# Nanobody edits against an Acidianus DUF7347 domain-containing protein

Target, the DUF7347 domain-containing protein from Acidianus: MYENVMKSLVKENGFKEYSRDLLMDLNRIIKDKTRKNILIYLKNKGKAAYSEILRDMKLSTGKLNYHLKILELLIEKEGEYYKLNEKGNNSLV

Starting nanobody, numbered sequentially along the chain: QVQLVESGGGLVQVGGSLRLSCVVSGSDIAGNIMGWYRQAPGKRREMVADIFPLGRTSYAGSVKGRFTISRDNAKKTSYLQMNNVKPEDTGVYYCRLEGEESYWGQGTQVTVSS

Computed backbone of the complex, before any changes:
Amino acid sequence: MYENVMKSLVKENGFKEYSRDLLMDLNRIIKDKTRKNILIYLKNKGKAAYSEILRDMKLSTGKLNYHLKILELLIEKEGEYYKLNEKGNNSLV
Amino acid sequence: QVQLVESGGGLVQVGGSLRLSCVVSGSDIAGNIMGWYRQAPGKRREMVADIFPLGRTSYAGSVKGRFTISRDNAKKTSYLQMNNVKPEDTGVYYCRLEGEESYWGQGTQVTVSS
């Protein structure tokens, strides 16, 4: 279920692999309605500029900035565009 | 309403240690970034440390290796462990709950004496 995602995150970011609280926190990240919609939007679009996300998701700058910070482990920036990284694509299963 | 209350500030000698606590009421904290900021007299408020929902931490260069941020989501609390403190660490320390909106505490004074 989330175990392989957790091992990948621990390897890349130094999280302890033994914490069930970490699994709960990852679930909160991907379960939030706004963050899930952003991930799906990026998956369907391939990549998007900040302004496109802001407009199409109808978010304020404060809200989008916060959610993008939280999503940093699942997205990457290519120039001025945001896109899912490999982990972000895997989280949408 | 969301409220943040810092505690643990006070007088500490150079090279000493101090632990700050920030208790949040009116919200859980599990999905939020918790932060500690500080402001010295005559200076702008600066970031000291952040801790993300998954436990990743980030530190200002001036405190890296000396300060440790942590969180206890069950207790709705964030901690800042300050070790090997220096005179430049003197200031008012503010806790931040960062979400779609940000909330701040009222601050706790830390004074480092020689």
């Amino acid at each position: 279920m989330y175990e392989n995602v957790m091992k990948s995150l621990v390897k890349e970011n130094g999280f302890k692999e033994y914490s069930r609280d970490l699994l709960m926190d990852l679930n909160r990240i991907i379960k939030d309605k706004t963050r899930k919609n952003i991930l799906i939007y990026l998956k369907n679009k391939g990549k998007a500029a900040y302004s496109e996300i802001l407009r199409d998701m109808k978010l304020s700058t404060g809200k989008l900035n916060y959610h993008l910070k939280i999503l940093e482990l699942l997205i990457e920036k290519e120039g001025e565009y945001y896109k899912l990284n490999e982990k972000g694509n895997n989280s949408l299963v | 309403q969301v409220q943040l209350v810092e505690s643990g500030g006070g007088l500490v000698q150079v090279g000493g240690s101090l632990r700050l606590s920030c208790v949040v009421s009116g919200s859980d904290i599990a999905g939020n970034i918790m932060g500690w900021y500080r402001q010295a007299p005559g200076k702008r408020r600066e970031m000291v440390a952040d801790i993300f929902p998954l436990g990743r931490t980030s530190y200002a260069g001036s405190v890296k290796g000396r300060f440790t941020i942590s969180r206890d989501n069950a207790k709705k609390t964030s901690y800042l462990q300050m070790n090997n403190v220096k005179p430049e660490d003197t200031g008012v320390y503010y806790c931040r709950l960062e979400g779609e909106e940000s909330y701040w505490g009222q601050g706790t004074q830390v004074t480092v004496s020689s």

All structures and binding effects described here were computed, and none was measured.

## 1. Leu54→Val

In the starting design, the first template, binder Leu54 in CDR2 packed against target Leu22, Asp25, Leu26 and Ile29. Predicted affinity decreased with valine, and the template was kept. The mutant had no reliable pose, but the shorter side chain may have been unable to reach this largely hydrophobic patch.

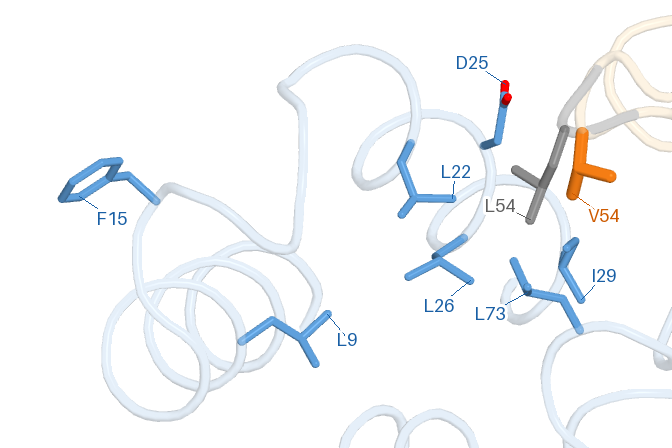
Leu54→Val near target Leu22, Asp25, Leu26 and Ile29, with the old side chain gray, the new one orange and target residues blue. These views use one predicted model apiece and draw its polar contacts as dashes; only those that persist from model to model count as bonds in the text.

## 2. Glu98→Arg

Binder Glu98 in CDR3 lay against target Lys69 and formed a salt bridge with it. The edit was computed to be unfavorable and was dropped. No dependable pose emerged, though reversing the charge presumably turned attraction to the lysine into repulsion.

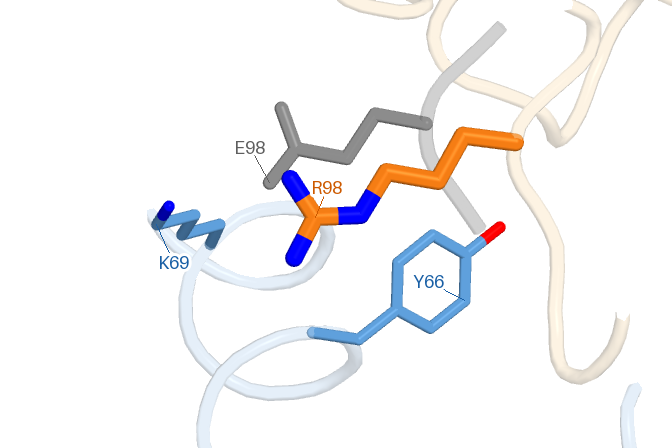
Glu98→Arg beside target Tyr66 and Lys69.

## 3. Phe52→His

The ring of binder Phe52 in CDR2 rested on target Lys69 and Glu72. Histidine was expected to enhance affinity, and this mutant became the template. His52 packed against target Ile70 and Glu72 and hydrogen-bonded to the backbone of Lys69 and Ile70. A smaller, polar ring probably suited these partly charged surroundings.

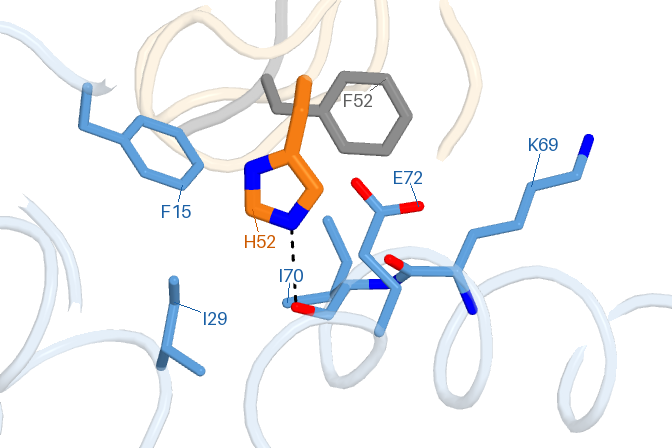
Phe52→His near target Lys69, Ile70 and Glu72.

## 4. Gly31→Asp

Binder Gly31 in CDR1 made a backbone hydrogen bond to target Tyr66. Predicted affinity increased, so the edit was carried forward. Asp31 kept that bond and added a salt bridge to target Arg35, which apparently outweighed the like charge of nearby target Asp32.

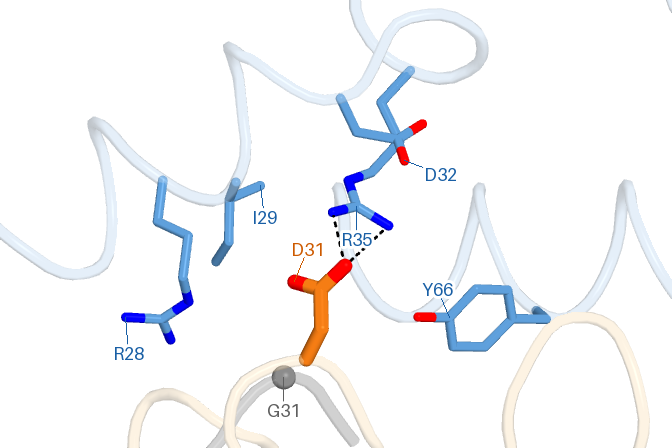
Gly31→Asp among target Arg28, Asp32, Arg35 and Tyr66.

## 5. Asp31→Glu

Binder Asp31 bonded to target Tyr66 and Arg35 while sitting close to Asp32. Lengthening it was predicted to strengthen binding, giving a new template. Glu31 kept the Tyr66 bond but paired with target Arg28 instead, and its extra reach likely relieved repulsion from Asp32.

Binder Ile33 gained packing on Tyr66, and Leu54 on Arg28. His52 traded its backbone hydrogen bonds and Ile70 contact for packing on Lys69, so those bonds seemed dispensable.

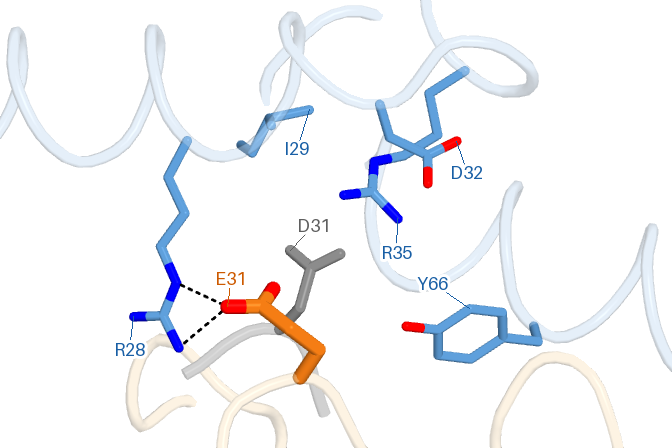
Asp31→Glu among target Arg28, Asp32, Arg35 and Tyr66.

## 6. Gly55→Lys

Binder Gly55 in CDR2 had no consistent contact with the target. Lysine was expected to reduce affinity and was not retained. It found no partner either, while binder Ala30 lost its backbone hydrogen bond to target Arg28, and Ile33 and His52 lost packing on target Tyr66 and Lys69, respectively. The effect was probably indirect, through loop shape.

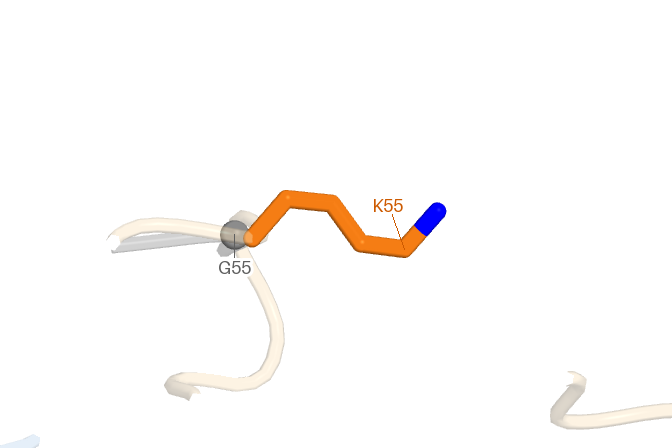
Gly55→Lys, with the old binder overlaid on the new pose and no target residue close enough to draw.

## 7. His52→Trp

Binder His52 leaned on target Lys69. Predicted affinity fell sharply with tryptophan, and histidine stayed. Trp52 touched the same lysine, so the contacts did not explain the loss. Since histidine had also outperformed phenylalanine, the site may prefer a compact, polar ring.

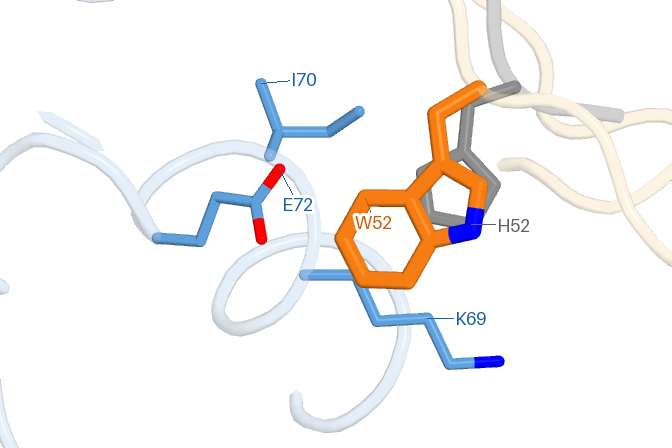
His52→Trp beside target Lys69, Ile70 and Glu72.

## 8. Ile33→Ser

Binder Ile33 in CDR1 packed against target Tyr66, Lys69 and Ile70. The edit was computed to be strongly unfavorable and was discarded. Ser33 only grazed Lys69 and Ile70, and the pose shifted. New salt bridges, from binder Asp28 to target Arg28 and binder Glu31 to target Arg35, apparently could not replace the hydrophobic packing.

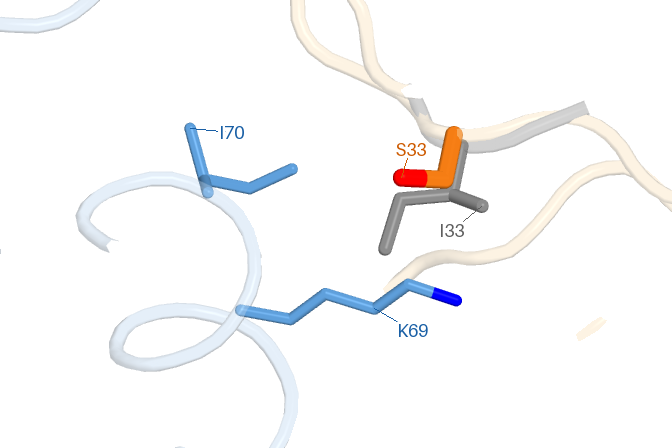
Ile33→Ser near target Lys69 and Ile70, with the old binder overlaid on the new pose.

## 9. Pro53→His

Binder Pro53 in CDR2 sat against target Ile70. Histidine was predicted to weaken binding greatly, leaving the template unchanged. His53 still touched Ile70, and binder Arg56 gained contact with target Leu73. The contacts offered no clear cause, but proline's rigidity may have supported the loop.

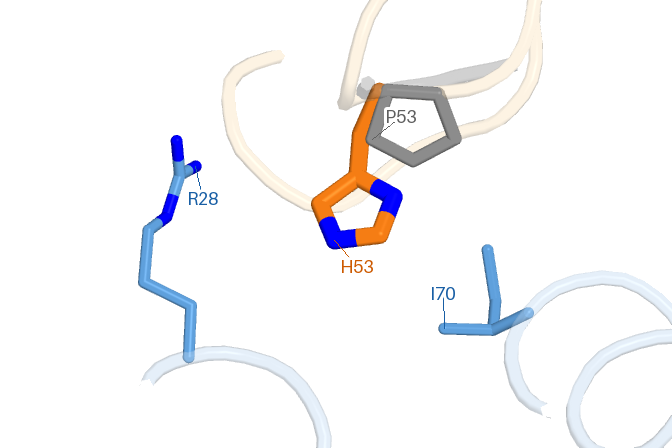
Pro53→His near target Arg28 and Ile70.

## 10. Ser102→Asp

Binder Ser102 in CDR3 made no lasting contact with the target. Predicted affinity decreased, and the mutant was set aside. Asp102 also lacked a steady partner, so direct contacts gave no explanation.

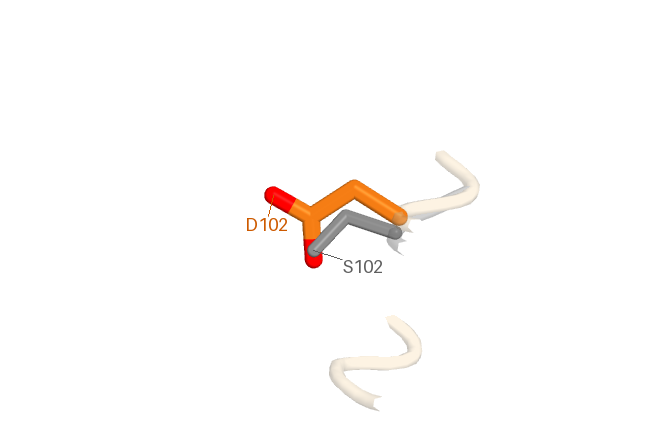
Ser102→Asp, with the old binder overlaid on the new pose and no target residue close enough to draw.

## 11. Arg56→Ile

Binder Arg56 in CDR2 packed against target Glu72 and formed a salt bridge with it. Isoleucine was expected to reduce affinity, so arginine remained. Ile56 touched Glu72 and Leu73, and binder His52 regained its backbone hydrogen bonds, but the template's Ala30–Arg28, Ile33–Tyr66 and His52–Lys69 packing or bonding, binder residue first, changed as in mutant 6. The missing charge pair was a likely cause.

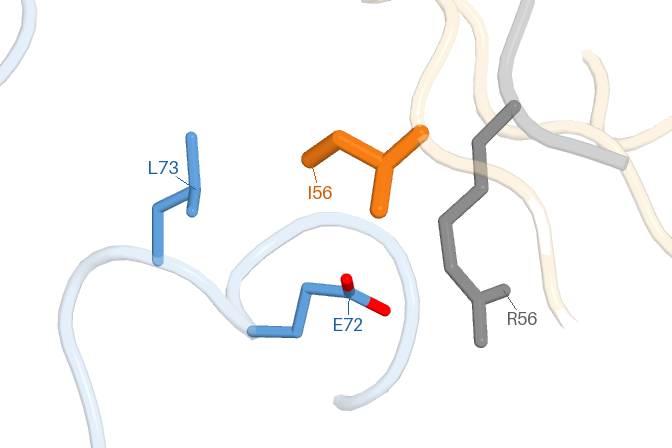
Arg56→Ile beside target Glu72 and Leu73.

## 12. Gly99→Asn

Binder Gly99 in CDR3 lightly brushed target Gly62 and Tyr66. The mutant showed a large decrease in predicted affinity and was not kept. Asn99 packed on Tyr66, while binder Glu98 lost its contact with that ring. The added side chain may have crowded the loop.

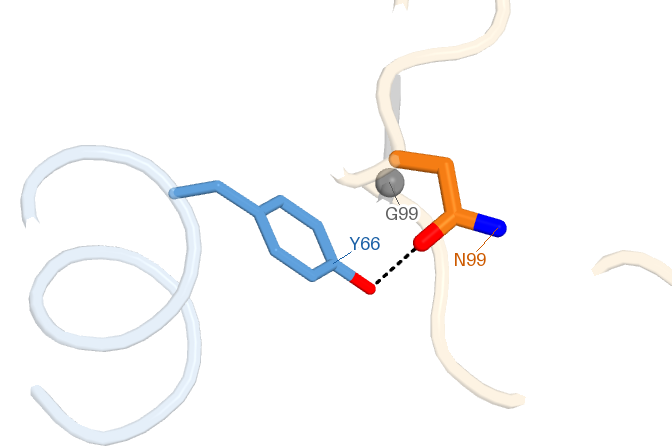
Gly99→Asn at target Tyr66, with the old binder overlaid on the new pose.

## 13. Gly99→Phe

An aromatic ring replaced the same binder glycine, which just reached target Gly62 and Tyr66. This was computed to be highly unfavorable, and the template stood. Phe99 packed on Tyr66, but that contact seemingly could not offset a cost in space or backbone freedom.

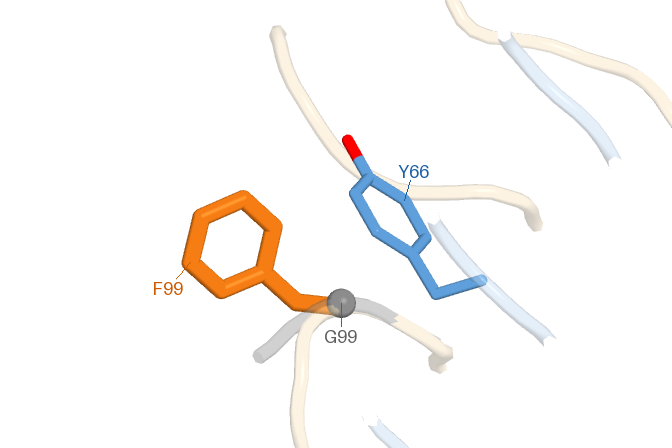
Gly99→Phe at target Tyr66.

## 14. Gly99→Ser

Serine put a small side chain where binder Gly99 skimmed target Gly62 and Tyr66. It was predicted to weaken binding substantially and was dropped. Ser99 touched Tyr66, the pose moved, and binder Ile33 lost its packing on that tyrosine. So large a penalty for so small an addition suggested a tight fit or a backbone conformation peculiar to glycine.

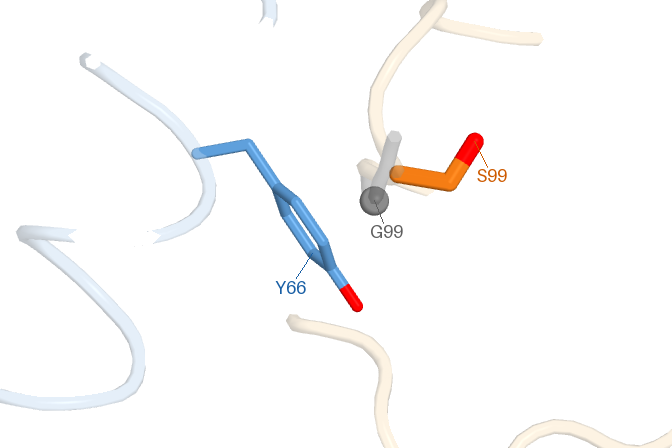
Gly99→Ser at target Tyr66, with the old binder overlaid on the new pose.

## 15. Arg56→Thr

Binder Arg56, the salt-bridge partner of target Glu72, was replaced by a short polar residue. Predicted affinity dropped steeply, and the edit was rejected. Thr56 packed against Glu72 and hydrogen-bonded to it, while binder Ala30 and Leu54 lost contacts with target Arg28. Like isoleucine, threonine seemed unable to substitute for a long, positive side chain.

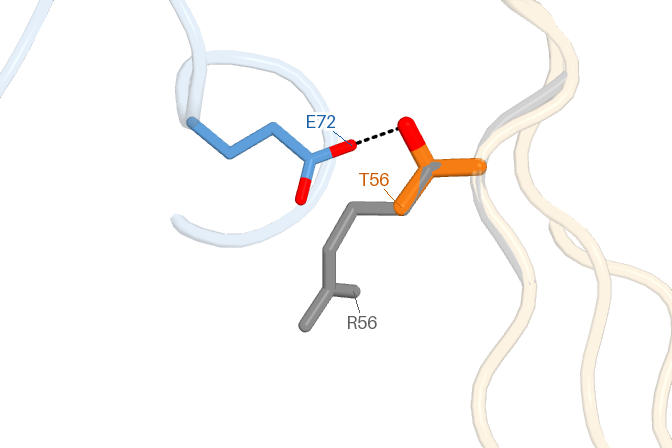
Arg56→Thr at target Glu72, with the old binder overlaid on the new pose.

## 16. Gly99→Glu

This edit placed a negative charge where binder Gly99 had faint contact with target Gly62 and Tyr66. It was expected to reduce affinity greatly, so glycine was retained. The pose was too uncertain to interpret, but the outcome matched the other substitutions here, pointing to the loss of glycine itself.

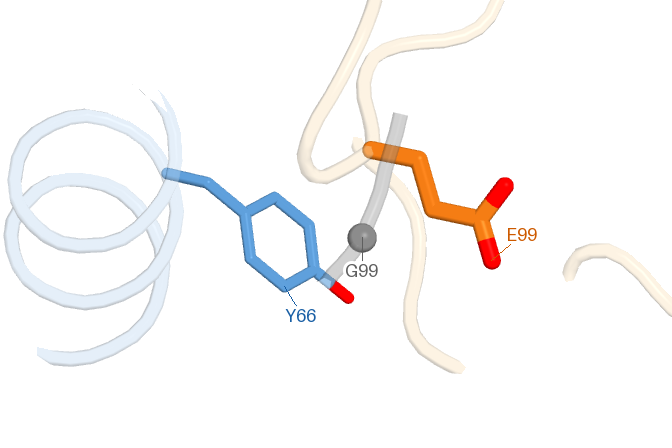
Gly99→Glu near target Tyr66.

## 17. Glu98→Asn

In the template, binder Glu98 packed on target Tyr66 and Lys69 and formed a salt bridge with the lysine. Asparagine was computed to be very unfavorable and was not adopted. Asn98 made only marginal contact with Tyr66, and the pose shifted. Together with the arginine mutant, this suggested that Lys69 needed an acidic partner.

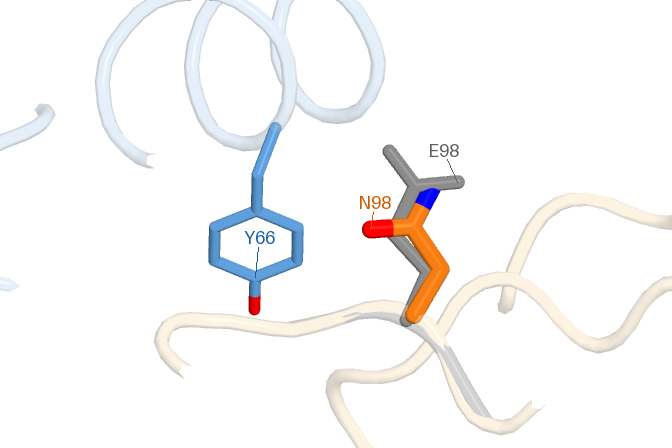
Glu98→Asn near target Tyr66, with the old binder overlaid on the new pose.

## 18. Asn32→Ile

Binder Asn32 in CDR1 scarcely reached target Tyr66. A large loss of predicted affinity followed, and the template was kept. Ile32 had no stable target contact, neighboring binder Ala30 and Ile33 lost contacts, and Glu31 moved near target Asp32. Asparagine may have helped hold CDR1 in shape.

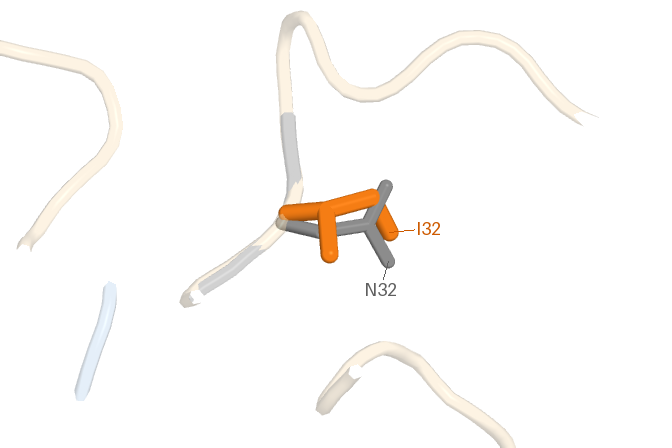
Asn32→Ile, with the old binder overlaid on the new pose and no target residue close enough to draw.

## The final design

The best design was mutant 5, carrying Phe52→His + Gly31→Glu relative to the start. Its predicted affinity was much higher than the starting nanobody's, and its modelled interface was moderately confident.

Final sequence: QVQLVESGGGLVQVGGSLRLSCVVSGSDIAENIMGWYRQAPGKRREMVADIHPLGRTSYAGSVKGRFTISRDNAKKTSYLQMNNVKPEDTGVYYCRLEGEESYWGQGTQVTVSS

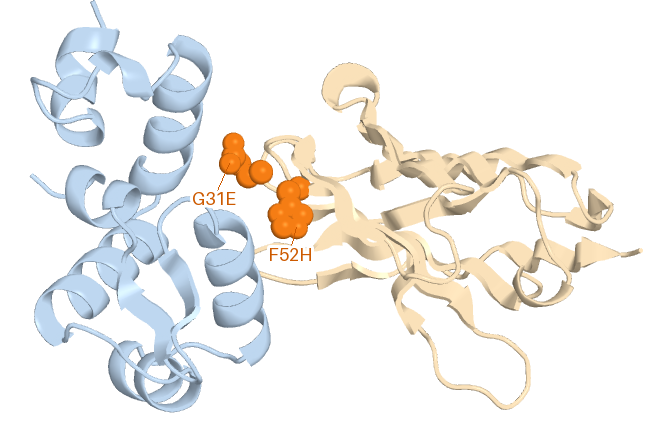
The final complex, with the target pale blue, the binder pale orange and side chains that differ from the start as orange spheres.

## What the predictions favored

On this mostly helical surface, the predictions favored complementary charges around a hydrophobic center. The preferred pairs were binder Glu31 with target Arg28, binder Arg56 with target Glu72, and binder Glu98 with target Lys69. At position 31, glutamate was better than aspartate, probably because it avoided target Asp32.

Packing came from binder Ile33 on target Tyr66, Lys69 and Ile70, Pro53 on Ile70, and Leu54 on Asp25, Arg28 and Ile29. Binder position 52 did best with histidine's small polar ring against Lys69. Binder Ala30 and Glu100 added hydrogen bonds to target Arg28 and His67, though neither was varied.

The predictions argued against shortening binder Ile33 or Leu54, placing a bulky ring at 52, replacing Pro53, or removing the charge at 56 or 98. They also favored keeping binder Asn32, Gly55, Ser102 and especially Gly99, despite their minimal contact with the target. At position 99, every side chain tried sharply lowered predicted affinity, even those that added packing.